Substitutions in a minibinder against a Bacteroidales HU protein

The target was an HU family DNA-binding protein from Bacteroidales.

Target sequence: MTPLQEITYNIVKELQDKRAAEHREPVNVSMLDIQRAMNELVKTALNGLVEDGTMSWFSSLNGIPLFKIQKPIK

Starting minibinder sequence: NPEEEEKKEDFGKYYDDEEFWFLVTNGVFMVLDGVDLEEAKRIVRQMAESMGMSPETIEAILNIIENLAEVIREAQQ

Folding the sequences together gives this model.
């Protein structure tokens, strides 16, 4: 499986399991659900990299977030 | 990182821009799957331009794709 296939599978599985635990009717996961979950993974990764000092960020005048690698990767 | 300063307000504001993050996510995951970084950036730029995004927004998207993909790729080996 490619990395994207594995990520997609895990997203669907997590959402299905959550819905089953809440006794929701169709546990089926929509394309929009997958897209939103993927966006949250990227945001979570960026936040973690900022918190551990790997990256820094600031906002432009237009409110656009700008990220820069700082260095404790090595 | 002794006095790490957190600036969460503005990042959280862009948290809601689904088109912005959709494009970032697309580019990062293409690179993660083995698509050449230059090709992934070209595809995402074309998509962003067709959506009418500003050059500044497009450059921000491409920079995140490049930086995050490099970090992830190195971590995976």

All structures and binding effects here were predicted by a model, and experiments might show something different.

Step 1 made the substitutions N1S/A60G, and the design was predicted to bind better. Binder position 1 had no lasting target contact in either form, and Gly60, like the alanine before it, only grazed target Ile64, Pro65 and Leu66. Elsewhere, the backbone of binder Glu9 gained a hydrogen bond to target Asn47, and binder Lys13 and Asn63 settled against target Gly63 and Leu66, respectively. The edited sites themselves did not explain the gain. This design became the baseline.

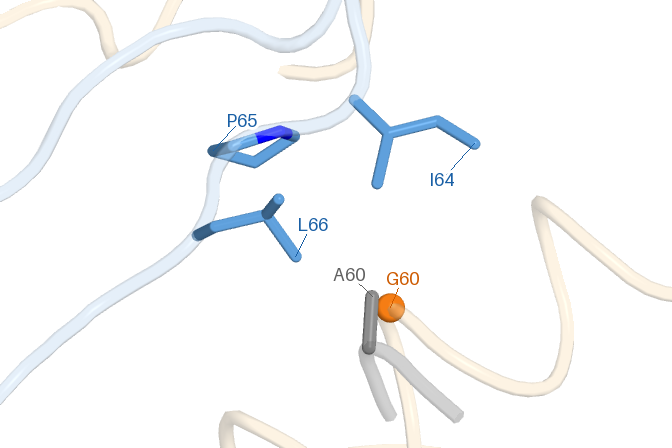
A60G beside target Ile64, Pro65 and Leu66, with the old side chain in gray, the new in orange and target residues in blue. These views use one predicted model apiece and draw its polar contacts as dashes; the discussion ignores those that don't recur across predictions.

Step 2, F11L/D33V, was predicted to bind worse and was dropped. In the binder's loop, Phe11 had lain against target Leu46, Asn47, Trp57, Pro65 and Phe67; leucine picked up Lys43 but no longer reached Trp57 or Pro65. Binder Asp33 had hydrogen-bonded to target Thr2 and the backbone of target Leu4, which a valine side chain could not do. Either loss could have been responsible.

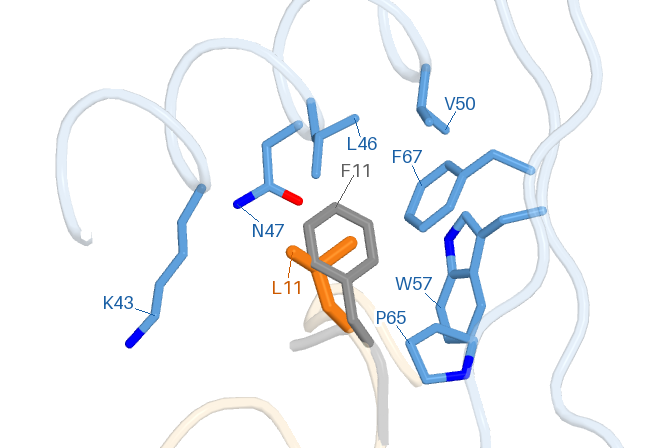
F11L among target Lys43, Leu46, Asn47, Trp57, Pro65 and Phe67.

Step 3 tried D33L alone, and predicted binding was worse. Leucine still touched target Leu4 but lost the aspartate's hydrogen bonds, while binder Leu32 left target Pro3. Backbone amides at the start of a helix are good partners for a carboxylate, which probably explained why a hydrophobic replacement did not serve. Asp33 stayed.

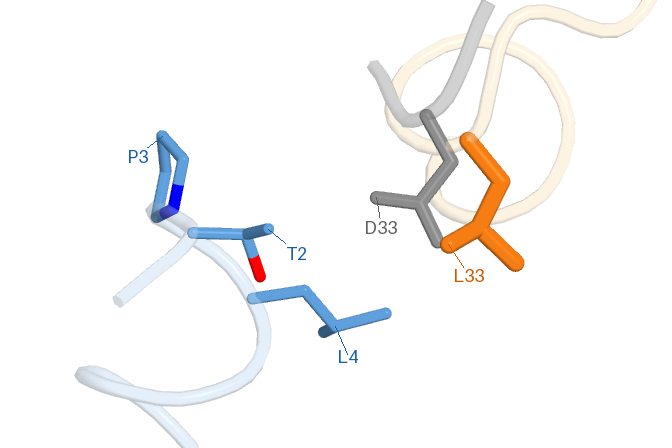
D33L next to target Thr2, Pro3 and Leu4.

With W21H/E70F in step 4, the design was predicted to bind worse, so the baseline held. Binder Trp21 had spanned Asn39, Val42, Lys43 and Leu46 on a target helix, and the smaller, more polar histidine gave up the hydrophobic Val42 and Leu46. Binder position 70 touched target Ile69 either way. Lost tryptophan packing was a plausible cause, although neither substitution was tested alone.

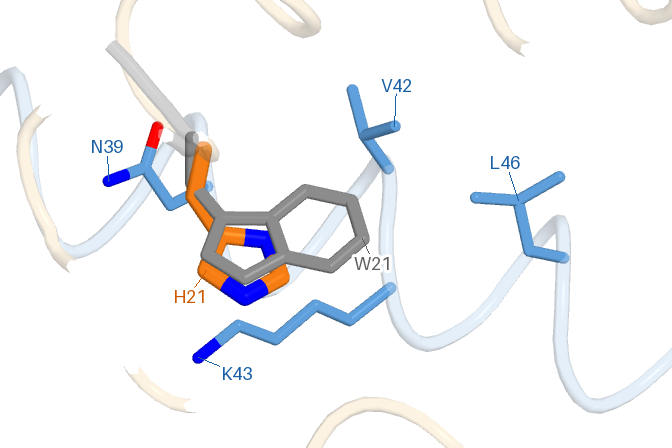
W21H facing target Asn39, Val42, Lys43 and Leu46.

Step 5 introduced Q76R, which was predicted to bind better. Binder Gln76 had no stable partner on the target, and arginine merely brushed target Pro3. Nearby, binder Glu74 gained contact with target Pro72, while binder Val71 lost target Ile69. These shifts offered no clear explanation. Arg76 joined the baseline.

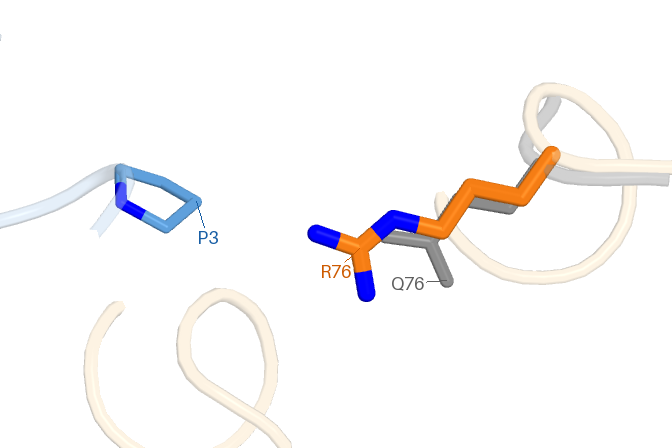
Q76R with target Pro3.

In step 6, F11P/Y15F gave worse predicted binding and was discarded. Proline kept only a glancing contact with target Asn47 in place of the broad packing of binder Phe11. Binder residue 15 traded its packing and backbone hydrogen bond with target Lys43 for contact with target Gly63, Ile64 and Pro65, and binder Glu9 lost its bonds to target Asn47 and Trp57. The loop appeared to have rearranged, through either substitution or both.

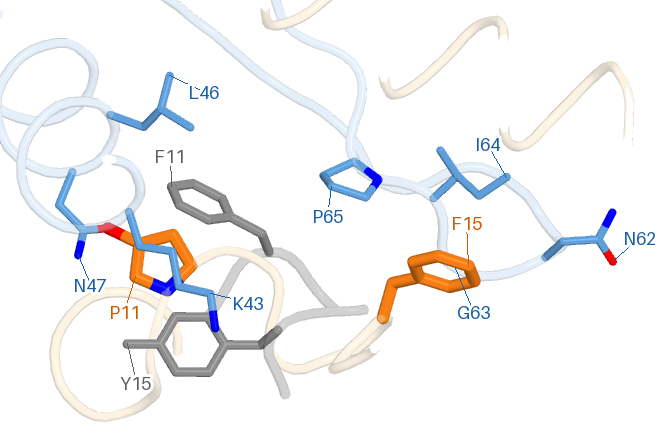
F11P/Y15F with target Lys43, Leu46, Asn47 and Asn62 through Pro65.

Step 7 was G12I, and the variant was predicted to bind worse. Binder Gly12 had scarcely met target Trp57, whereas isoleucine rested on target Lys43 and Asn47. However, binder Glu9 and Lys13 lost hydrogen bonds to target Asn47 and Asn62, respectively, and binder Phe11 left target Pro65. Glycine allows backbone shapes that a branched residue resists, so the new packing may have cost the loop its fit. Gly12 was retained.

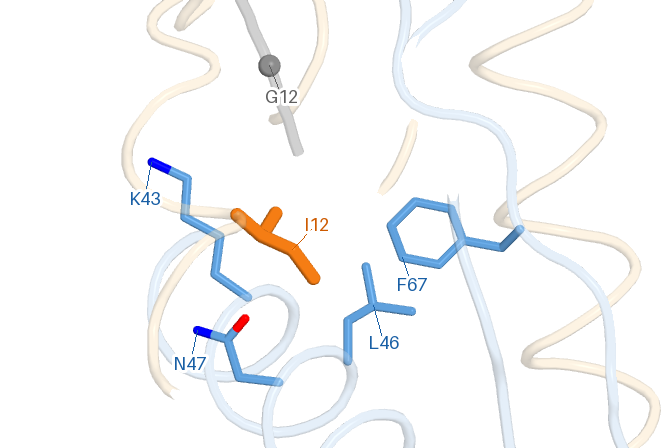
G12I near target Lys43, Leu46, Asn47 and Phe67, with the old binder overlaid on the new pose.

Step 8 combined E4L/F22N, and the prediction was for better binding. Binder position 4 made no persistent target contact before or after. Binder Asn22 preserved the phenylalanine's packing against target Gln35 and added a hydrogen bond to target Asn39. An amide plausibly suited these polar neighbors better than an aromatic ring, though its effect was not isolated. Both substitutions entered the baseline.

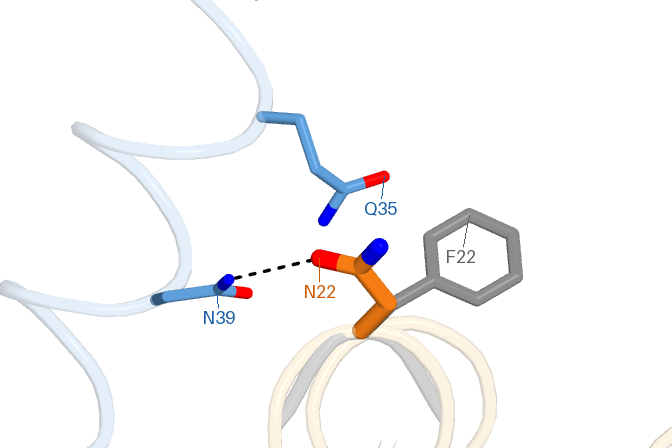
F22N beside target Gln35 and Asn39.

The K7Q/D10N design of step 9 was predicted to bind far worse and was set aside. Binder Lys7 had only skimmed target Asn47, and glutamine lost even that; binder position 10 had no regular contact in either form. Between them, however, Glu9 lost its hydrogen bonds to target Asn47 and Trp57 and its packing on Trp57, suggesting an indirect effect on the loop.

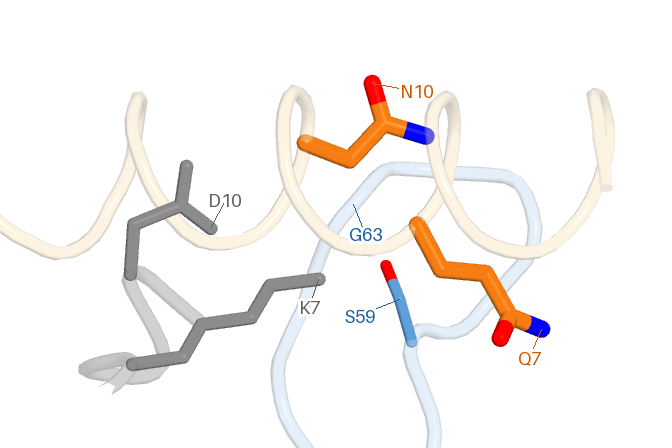
K7Q/D10N with target Ser59 and Gly63, the old binder superimposed on the new pose.

Step 10, D10N/N67V, left predicted binding about the same, and the baseline was unchanged. Binder Asn10 lightly touched target Asn47 and Trp57, while binder Glu9 let go of Trp57. Binder Asn67 had bonded to the backbone of target Phe67 and touched target Ile69; valine lost the bond but nestled against target Met55, Phe67 and Ile69. This hydrophobic packing may have offset a cost in the loop.

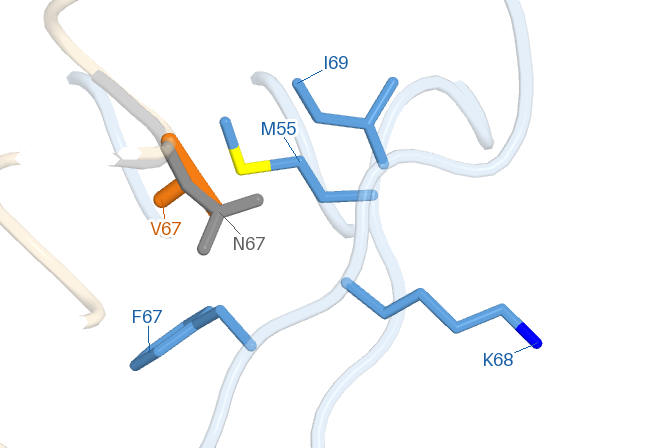
N67V among target Met55, Phe67, Lys68 and Ile69.

For F20L/L32W in step 11, predicted binding was far worse, and neither was kept. Binder Phe20 had rested on target Pro65, a contact leucine did not maintain. Binder Trp32 kept the original leucine's contact with target Pro3 and added target Ile7. Aromatic rings pack well against proline, so losing Phe20 may have mattered, but the bulk of tryptophan could also have contributed.

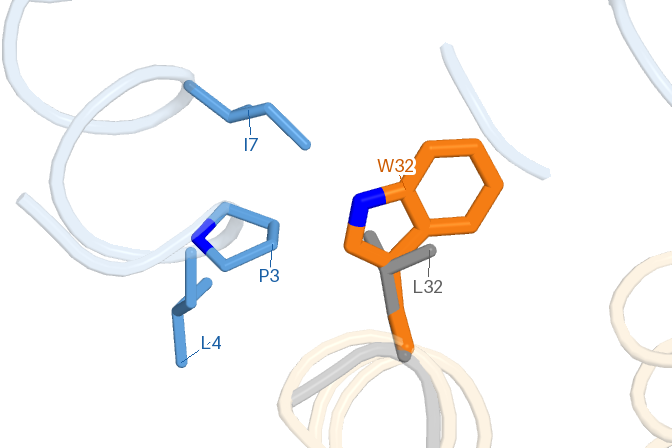
L32W next to target Pro3, Leu4 and Ile7.

Step 12 made T25M, which was predicted to bind worse. Binder Thr25 had fitted against target Met38 and Val42 while hydrogen-bonding to target Asn39; methionine kept only Met38. Threonine, with a methyl and a hydroxyl on one short side chain, seemed better matched to this mixed surface, and it remained.

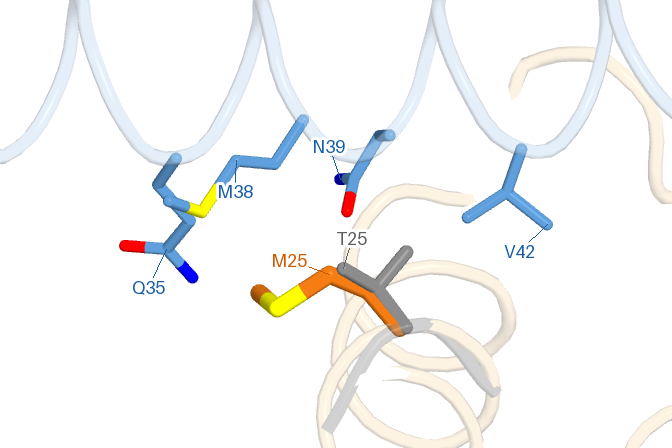
T25M facing target Gln35, Met38, Asn39 and Val42.

Step 13 paired G12I/T57M, with worse predicted binding as the result. Binder Ile12 lay against target Asn47, binder Glu9 lost its bonds to target Asn47 and Trp57, and binder Met57 only grazed target Ile64, where threonine had packed. The loop disturbance resembled that of step 7, and the pair was dropped.

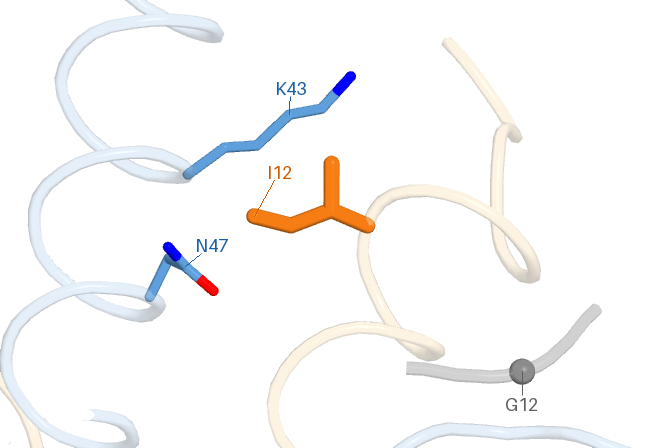
G12I near target Lys43 and Asn47, with the old binder overlaid on the new pose.

In step 14, T57M alone was predicted to bind about as well as the baseline and was not adopted. Methionine, like threonine, sat against target Ile64, although binder Tyr14 lost target Pro65. This tolerance pointed to G12I as the likely liability in step 13.

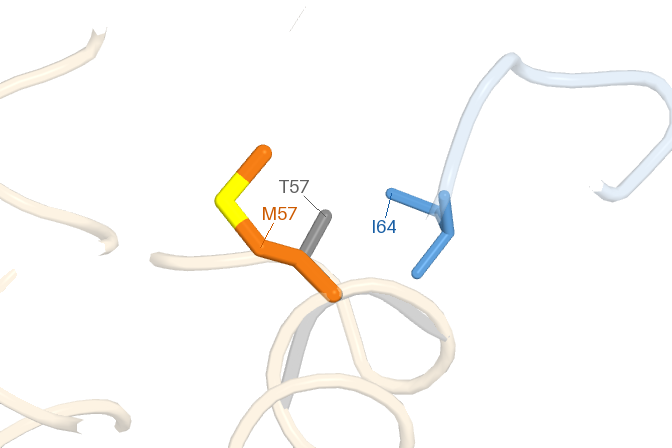
T57M beside target Ile64.

Step 15 tested D10N by itself, and it was predicted to bind far worse. Unlike the aspartate, binder Asn10 hydrogen-bonded to target Asn47 and packed against it and target Trp57, but binder Glu9 lost its hold on those same residues. Asparagine seemed to displace a more useful neighbor. The result implicated D10N in step 9 and supported the idea that N67V had compensated in step 10. Asp10 stayed.

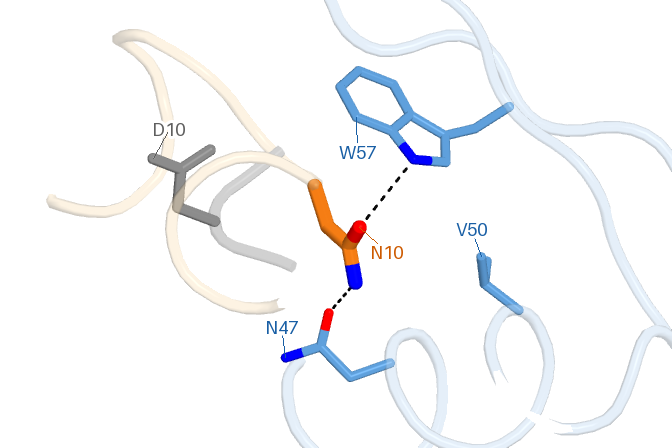
D10N with target Asn47, Val50 and Trp57.

Step 16 made V71A/E74A, and predicted binding became far worse. Binder Val71 had touched target Leu49 and Ile73, while alanine reached only Ile73. Binder Glu74 had lain along target Pro72 and Ile73 and bonded to the latter's backbone; alanine left just a faint contact with Ile73. Binder Asn67 and Glu70 also lost interactions, so the paired truncations probably loosened this end of the helix. Neither was kept.

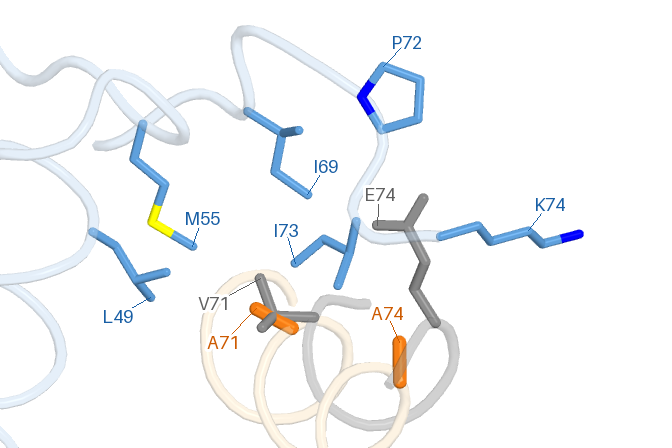
V71A/E74A among target Leu49, Met55, Ile69, Pro72, Ile73 and Lys74.

The best design was the baseline from step 8, carrying N1S/E4L/F22N/A60G/Q76R, and it was predicted to bind far better than the starting minibinder.

Final sequence: SPELEEKKEDFGKYYDDEEFWNLVTNGVFMVLDGVDLEEAKRIVRQMAESMGMSPETIEGILNIIENLAEVIREARQ

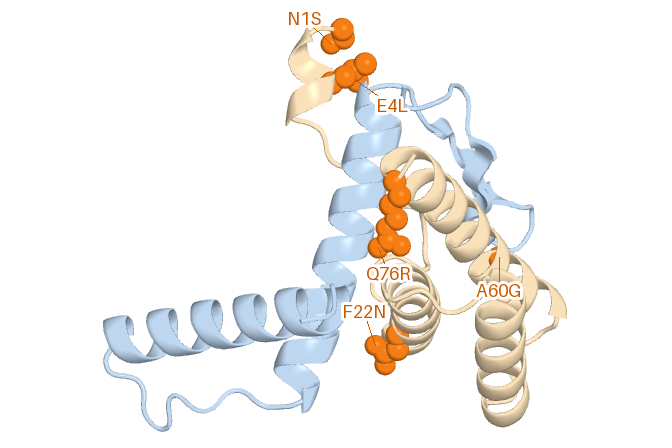
The whole final complex, with the target in pale blue, the binder in pale orange and side chains that differ from the start as orange spheres.

Overall, the predictions favored a binder loop with an aromatic Phe11 against target Leu46, Trp57, Pro65 and Phe67, and with Glu9 bonded to target Asn47 and Trp57. Binder Asp10 and Gly12 appeared to support that arrangement while hardly touching the target. In the following binder helix, the favored designs kept aromatic Phe20 on target Pro65 and Trp21 across target Val42 and Leu46, though the evidence for all these aromatics came from paired substitutions. Binder Phe29 also covered a hydrophobic patch but was never varied.

Where the target offered polar groups, the predictions favored short hydrogen-bonding side chains: binder Thr25 and probably Asn22 at target Asn39, and binder Asp33 at target Thr2 and the Leu4 backbone. Near the target's C-terminus, they favored the reach of binder Val71 and Glu74 over a pair of alanines, while binder position 57 tolerated threonine or methionine. They disfavored hydrophobic replacements at binder positions 25 and 33, and loop substitutions that gained a local contact at the expense of the neighboring hydrogen bonds.